Client: How can a nanobody grip a site where a polar, partly acidic strand lies beside a helix bearing greasy side chains? The target is a DUF1292 domain-containing protein from Clostridia.

Target sequence: MRQAEKTDEQIIRTEMCDAEGYRYTYDLLTRESRATASYRLPLYSVRVTLVTPEGKETTAELSDVFADPGRAILFFDHIRENLATPIDLPYIFEDEFHS

Starting nanobody: DVQLVESGGGLVQAGGSLRVSCAASGRTDSIGTMGWFRQAPGKEREFVAAINWIIGITYYADSVKGRFTISRDSAKNTVYLQMNSLKPEDTAVYYCAAETTIRVGRYWSAEKYDYWGQGTQVTVSS

This is the structural model for those sequences.
Amino acid sequence: MRQAEKTDEQIIRTEMCDAEGYRYTYDLLTRESRATASYRLPLYSVRVTLVTPEGKETTAELSDVFADPGRAILFFDHIRENLATPIDLPYIFEDEFHS
Amino acid sequence: DVQLVESGGGLVQAGGSLRVSCAASGRTDSIGTMGWFRQAPGKEREFVAAINWIIGITYYADSVKGRFTISRDSAKNTVYLQMNSLKPEDTAVYYCAAETTIRVGRYWSAEKYDYWGQGTQVTVSS
């Protein structure tokens, strides 16, 4: 059983990269809006998990920040290609959504 | 392990103000997000406010927006909830919560929070 049992959240893409003893995991997630029963809009989230060589794990998530799947995929590919870290993620979000 | 202790609850007249505090101790370097929830008798626990520990972005439930302010003092590992223009329907036990995920965006789900305080009672009289 996955993480989406009560919230309908589903991981739709996962990419993993090992670099210099660090393990990066990038997840693209989706869930349906539950605001009303009259329609359901998918929402997309992005998660970054980093495990250090010492085994310390750090996780950051942009939760429900995309309504457009194309934008979500482009953002997902961007952070993965640049090996964005969990600490980077809030700053990347700030640049995207405030400037 | 993270421990959370709330303080500052009490009785206040409608229209008044109150500030509650939450002090974190233990593995505080692992905290990514902190927030406040509340529970009135016979009701489910509901989201009030949250703050991202990295860049300080804040989120509020619609019912408190414009009246409540969440803030932090990172040097003291403490989060505050300033509650202004209080109404009888704000009467509840207020719980501090923390999670290790550095989260931006929507923060409504109590199930995402790993650590909880004991709660502090806020009572608003008419």

Consultant: Initially, binder CDR3 residues I102, V104 and R106 form backbone hydrogen bonds along target strand T59 to S63, while CDR2 residues I54 and I55 cover target helix residues P90 and Y91. Numbering is sequential along each chain. All structures and outcomes here are computed, not measured.

Client: Taking the starting binder as the baseline, how would you categorise T100V+T101S+R103P in CDR3?

Consultant: Strongly affinity-reducing, by prediction. No reliable pose emerges. In the baseline, T100 grazes target T59, T101 rests against target T59 and A60, and R103 forms a salt bridge with target E61 and a hydrogen bond with S63. Proline can supply neither, though the three substitutions cannot be judged separately.

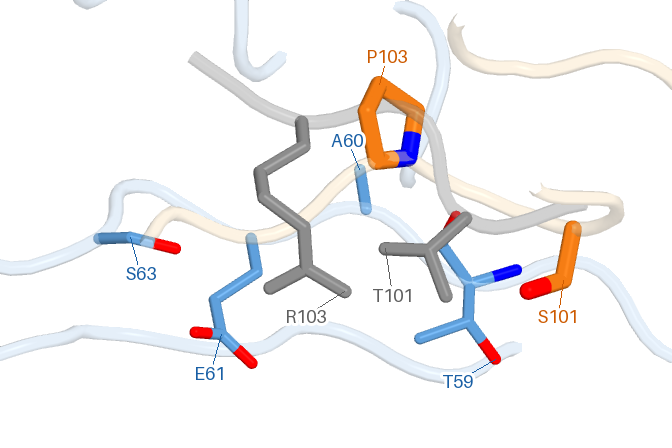
R103P and T101S overlaid on the baseline pose near target T59, A60, E61 and S63, with old side chains gray, new ones orange and target residues blue. Dashes in these pictures mark polar contacts in a single prediction; a bond that most other predictions lack is treated as absent in the text.

Client: Does N52R in CDR2 leave the binder better or worse at binding the target?

Consultant: Far worse, the prediction says. N52 only brushes target P90, and with arginine the complex becomes uncertain. A long, charged side chain may be hard to accommodate beside that nonpolar ring.

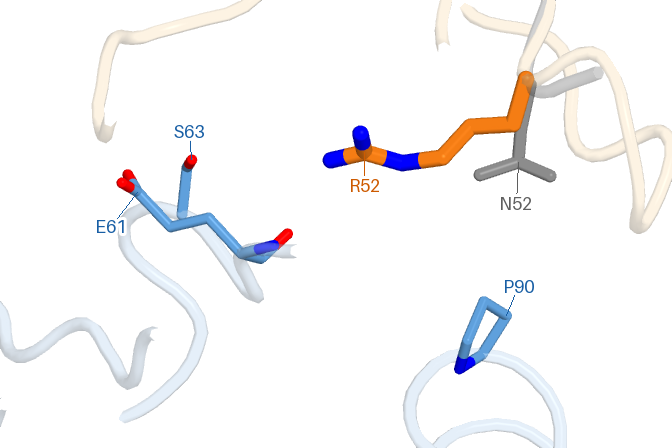
N52R overlaid on the baseline pose near target E61, S63 and P90.

Client: If R103K were the only difference, would binding remain the same?

Consultant: No, it is expected to fall sharply, with no dependable pose. Lysine keeps the charge, but probably cannot reach target E61 and S63 together as arginine's broad guanidinium group can.

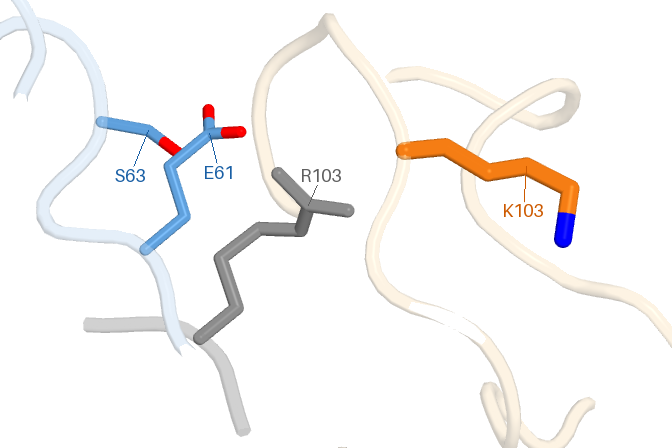
R103K overlaid on the baseline pose near target E61 and S63.

Client: Would E111Y in CDR3 be an affinity-maturing change?

Consultant: No, it severely erodes predicted affinity, leaving the binder's placement unresolved. E111 hardly reaches target T7, so the contacts do not explain this.

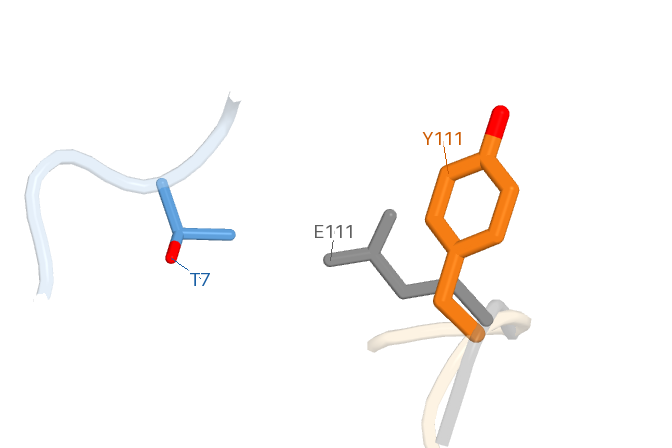
E111Y overlaid on the baseline pose near target T7.

Client: True or false: with I102T, the binder no longer binds as well.

Consultant: True, modelled binding is far weaker, and no credible pose remains. I102 pairs its backbone with target T59 and E61 while its side chain meets target A60 and P90. Threonine is shorter and brings a hydroxyl, which likely suits that nonpolar patch poorly.

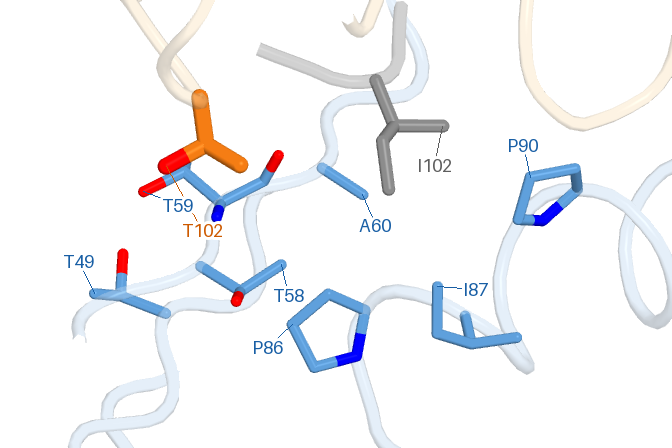
I102T overlaid on the baseline pose near target T59, A60, P86, I87 and P90.

Client: How would you categorise I54E?

Consultant: Affinity-enhancing in the prediction, so it becomes the baseline. I54 lies against target P90 and Y91, whereas glutamate makes no lasting contact. Binder I57 takes over those partners, and I102 reaches target P86. Meanwhile, binder R103 loses its packing against target S63, and R106 its backbone hydrogen bond there. The benefit may come from the loops resettling.

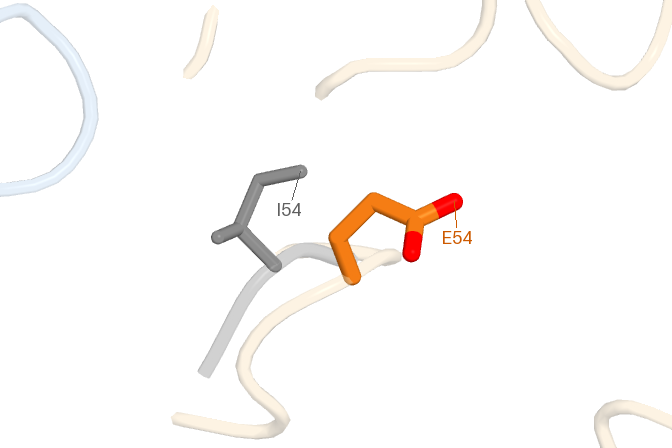
I54E, with the old binder overlaid on the new pose and no target residue close enough to draw.

Client: Is binding better or worse with S109R in CDR3?

Consultant: Much worse, as computed, with no trustworthy pose. S109 has no persistent target contact, so no lost interaction accounts for it.

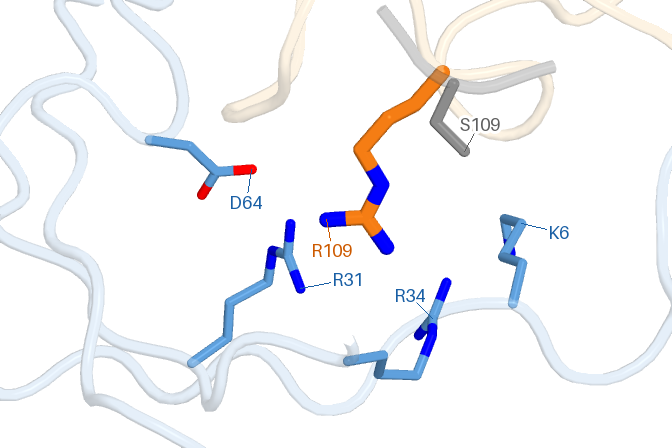
S109R overlaid on the baseline pose near target K6, R31, R34 and D64.

Client: With only I55F+Y59W+E111D changed, would binding stay the same?

Consultant: No, predicted binding drops steeply and the pose is undetermined. Binder I55 sits against target P90, binder Y59 skims it, and E111 grazes target K6 and R34. Larger rings could crowd the helix, but no single substitution can be blamed.

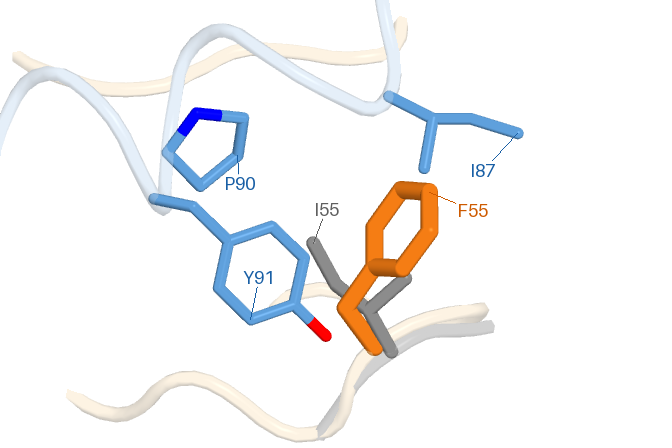
I55F overlaid on the baseline pose near target I87, P90 and Y91.

Client: Would R103S mature affinity?

Consultant: No, it greatly erodes computed affinity, and no convincing complex forms. Serine is too short and lacks the charge to replace arginine's links to target E61 and S63. Together with the lysine result, this suggests that both shape and charge matter.

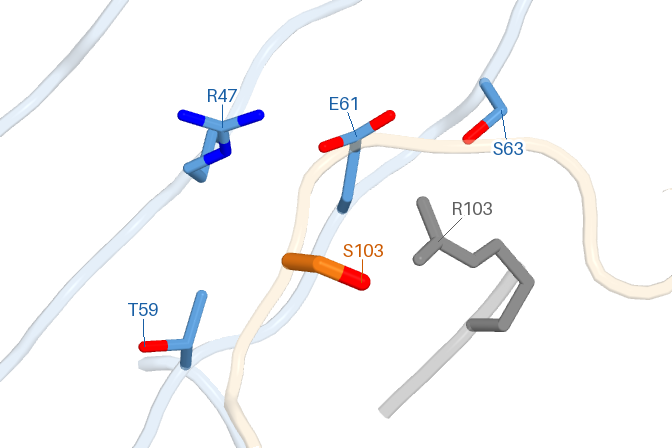
R103S overlaid on the baseline pose near target R47, T59, E61 and S63.

Client: True or false: N52L+V104I+W108Y binds less well than the baseline.

Consultant: False, it is predicted to bind better, and all three carry forward. L52 settles against target P90, which asparagine merely brushed. I104 keeps valine's backbone bonds to target E61 and S63 and its contacts with L62, P90 and F93. Binder position 108 stays off the target.

Elsewhere, binder R103 and R106 gain packing against target S63, though R106 nears the like-charged target R31. Binder I57 leaves target P90, and R103 loses packing against target E61. Fuller nonpolar coverage plausibly helps, but the credit belongs to the set.

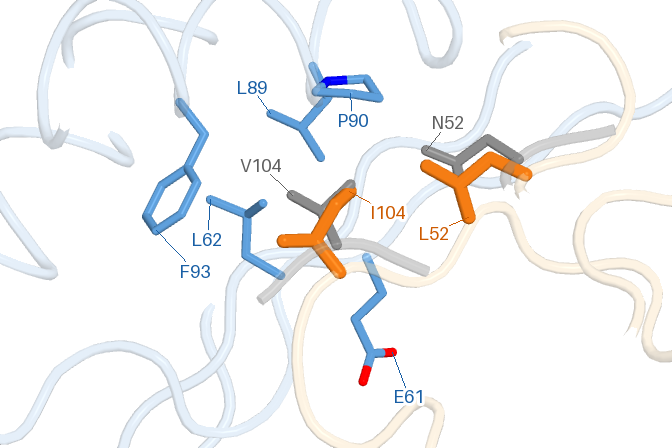
V104I and N52L near target E61, L62, L89, P90 and F93.

Client: Which category does T101I fall into?

Consultant: Affinity-neutral, by prediction, so the baseline keeps threonine. Isoleucine retains contact with target T59 and A60 but loses E61. Neither the hydroxyl nor extra nonpolar bulk seems decisive here.

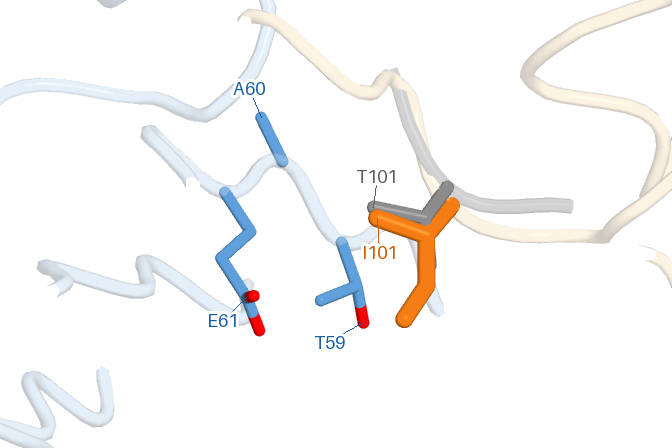
T101I near target T59, A60 and E61.

Client: Tell me whether G105K in CDR3 leaves the binder holding the target more or less tightly than the baseline.

Consultant: Far less tightly in the model. Glycine lightly touches target S63 and V65. Lysine instead meets target F93, the pose shifts, and binder R103 loses its packing against target S63. There may be little room for a long side chain this close to the strand.

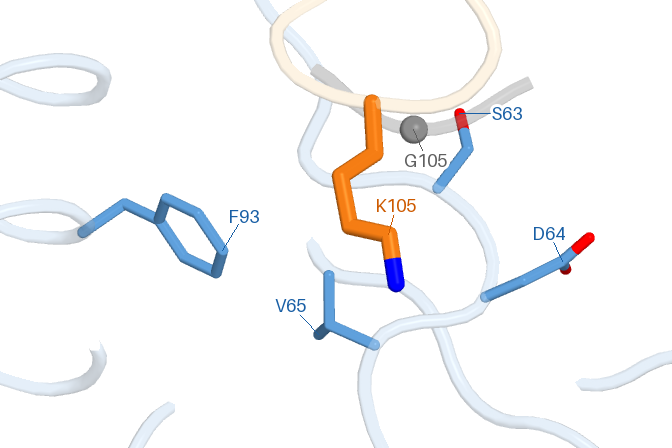
G105K near target S63, D64, V65 and F93.

Client: Would binding be unchanged with E54I+E99L+Y107Q?

Consultant: No, a large decrease is predicted, without a reliable pose. None of these binder positions holds a stable target contact in the baseline, so contacts offer no explanation. Restoring I54 reverses an earlier gain, but the two CDR3 substitutions could also be responsible.

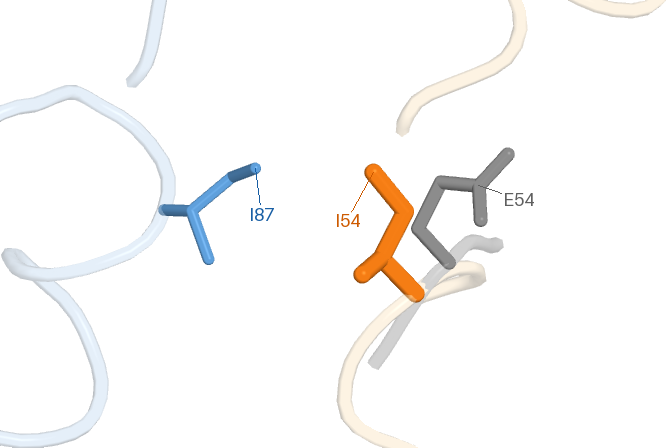
E54I near target I87.

Client: Would you call T101V+I102V+E111D affinity-maturing?

Consultant: No, it erodes predicted affinity, though the binder still docks. V101 keeps target T59 and A60 but loses E61. V102 preserves the backbone bonds and contact with target A60, while binder position 111 remains disengaged. A shorter side chain at 102 may fill its space less well, but this variant does not isolate it.

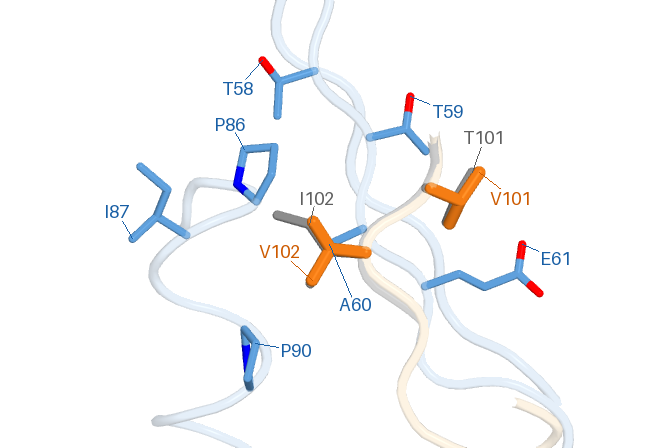
I102V and T101V near target T59, A60, E61, P86, I87 and P90.

Client: True or false: I104W weakens binding.

Consultant: True, and heavily so in the prediction, which finds no settled pose. I104 fits among target L62, P90 and F93. Valine also fits there, but tryptophan is probably too large to do so while keeping the backbone paired.

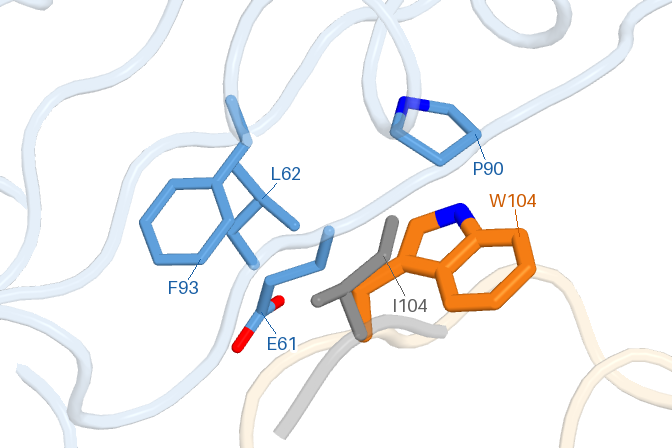
I104W near target E61, L62, P90 and F93.

Client: How would you categorise I102T on the present baseline?

Consultant: Strongly affinity-reducing again, as modelled, with the pose uncertain. I102 still pairs with the target strand and contacts A60. The intervening substitutions do not rescue threonine, supporting a preference for a nonpolar side chain.

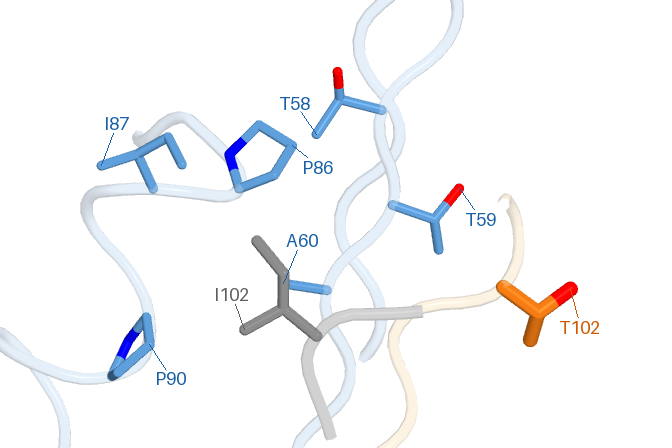
I102T overlaid on the baseline pose near target T59, A60, P86, I87 and P90.

Client: With I55Q, does the binder bind better or worse than the baseline?

Consultant: Better, by prediction, and the substitution is kept. Glutamine retains isoleucine's contacts with target P90 and Y91 and adds a hydrogen bond to the backbone of target I87. Binder I102 also gains contact with target I87 and P90. Glutamine's methylenes can lie along the rings while its amide reaches the backbone, which likely explains the gain.

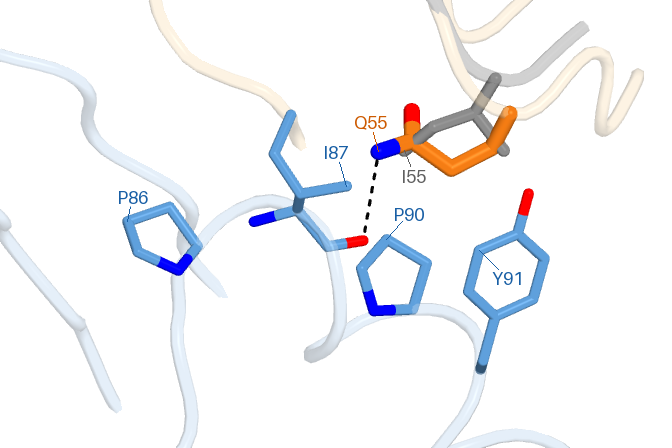
I55Q near target P86, I87, P90 and Y91.

Client: If I104W+R106Y+K112I were the only difference, would binding hold steady?

Consultant: No, it is expected to fall drastically, and no dependable complex emerges. I104 fills the space by target L62, P90 and F93. R106 lies against target R31, S63 and D64, forming a salt bridge with D64 that tyrosine cannot make. K112 only grazes target E9. I104W alone is already very damaging, so the other substitutions' effects remain unclear.

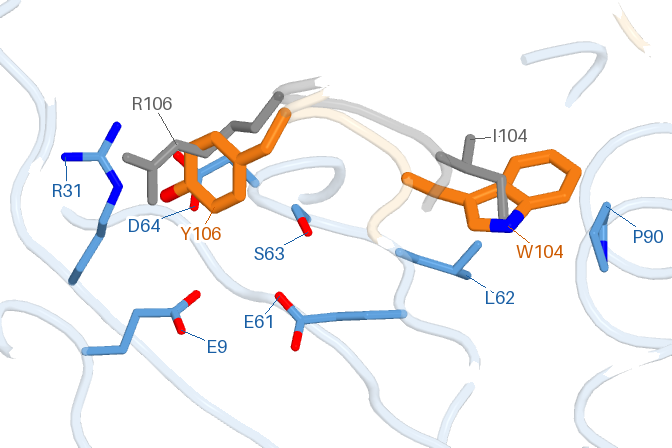
I104W and R106Y overlaid on the baseline pose near target R31, L62, S63, D64, P90 and neighbours.

Client: Which design comes out best overall?

Consultant: The one carrying N52L+I54E+I55Q+V104I+W108Y. It is predicted to bind far better than the starting nanobody, with a confidently modelled interface.

Final sequence: DVQLVESGGGLVQAGGSLRVSCAASGRTDSIGTMGWFRQAPGKEREFVAAILWEQGITYYADSVKGRFTISRDSAKNTVYLQMNSLKPEDTAVYYCAAETTIRIGRYYSAEKYDYWGQGTQVTVSS

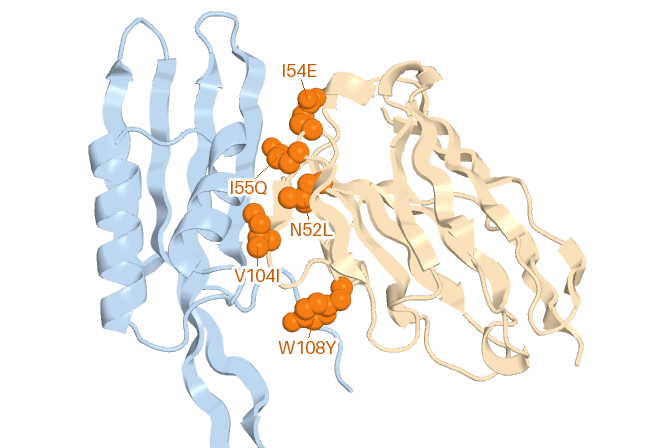
The whole final complex, with the target pale blue, the binder pale orange and side chains differing from the start as orange spheres.

Client: So what does this target want from a binder?

Consultant: The predictions favour a CDR3 whose backbone pairs with target T59, E61 and S63 through binder positions 102 and 104. They favour isoleucine at 102, a medium-sized branched hydrophobe at 104 facing target L62, P90 and F93, and arginine at 103 linking target E61 and S63. Glycine is preferred over lysine at 105, while 101 accepts threonine or isoleucine. Binder R106 adds a salt bridge to target D64, though its value is not isolated.

In CDR2, they favour glutamine at 55 for packing plus a backbone hydrogen bond, and glutamate over isoleucine at 54. Leucine at 52 covers target P90, but is supported only in combination.

They disfavour replacing R103, threonine at 102, tryptophan at 104 and arginine at 52. Even peripheral binder positions need caution, since S109R and E111Y both sharply lower predicted affinity.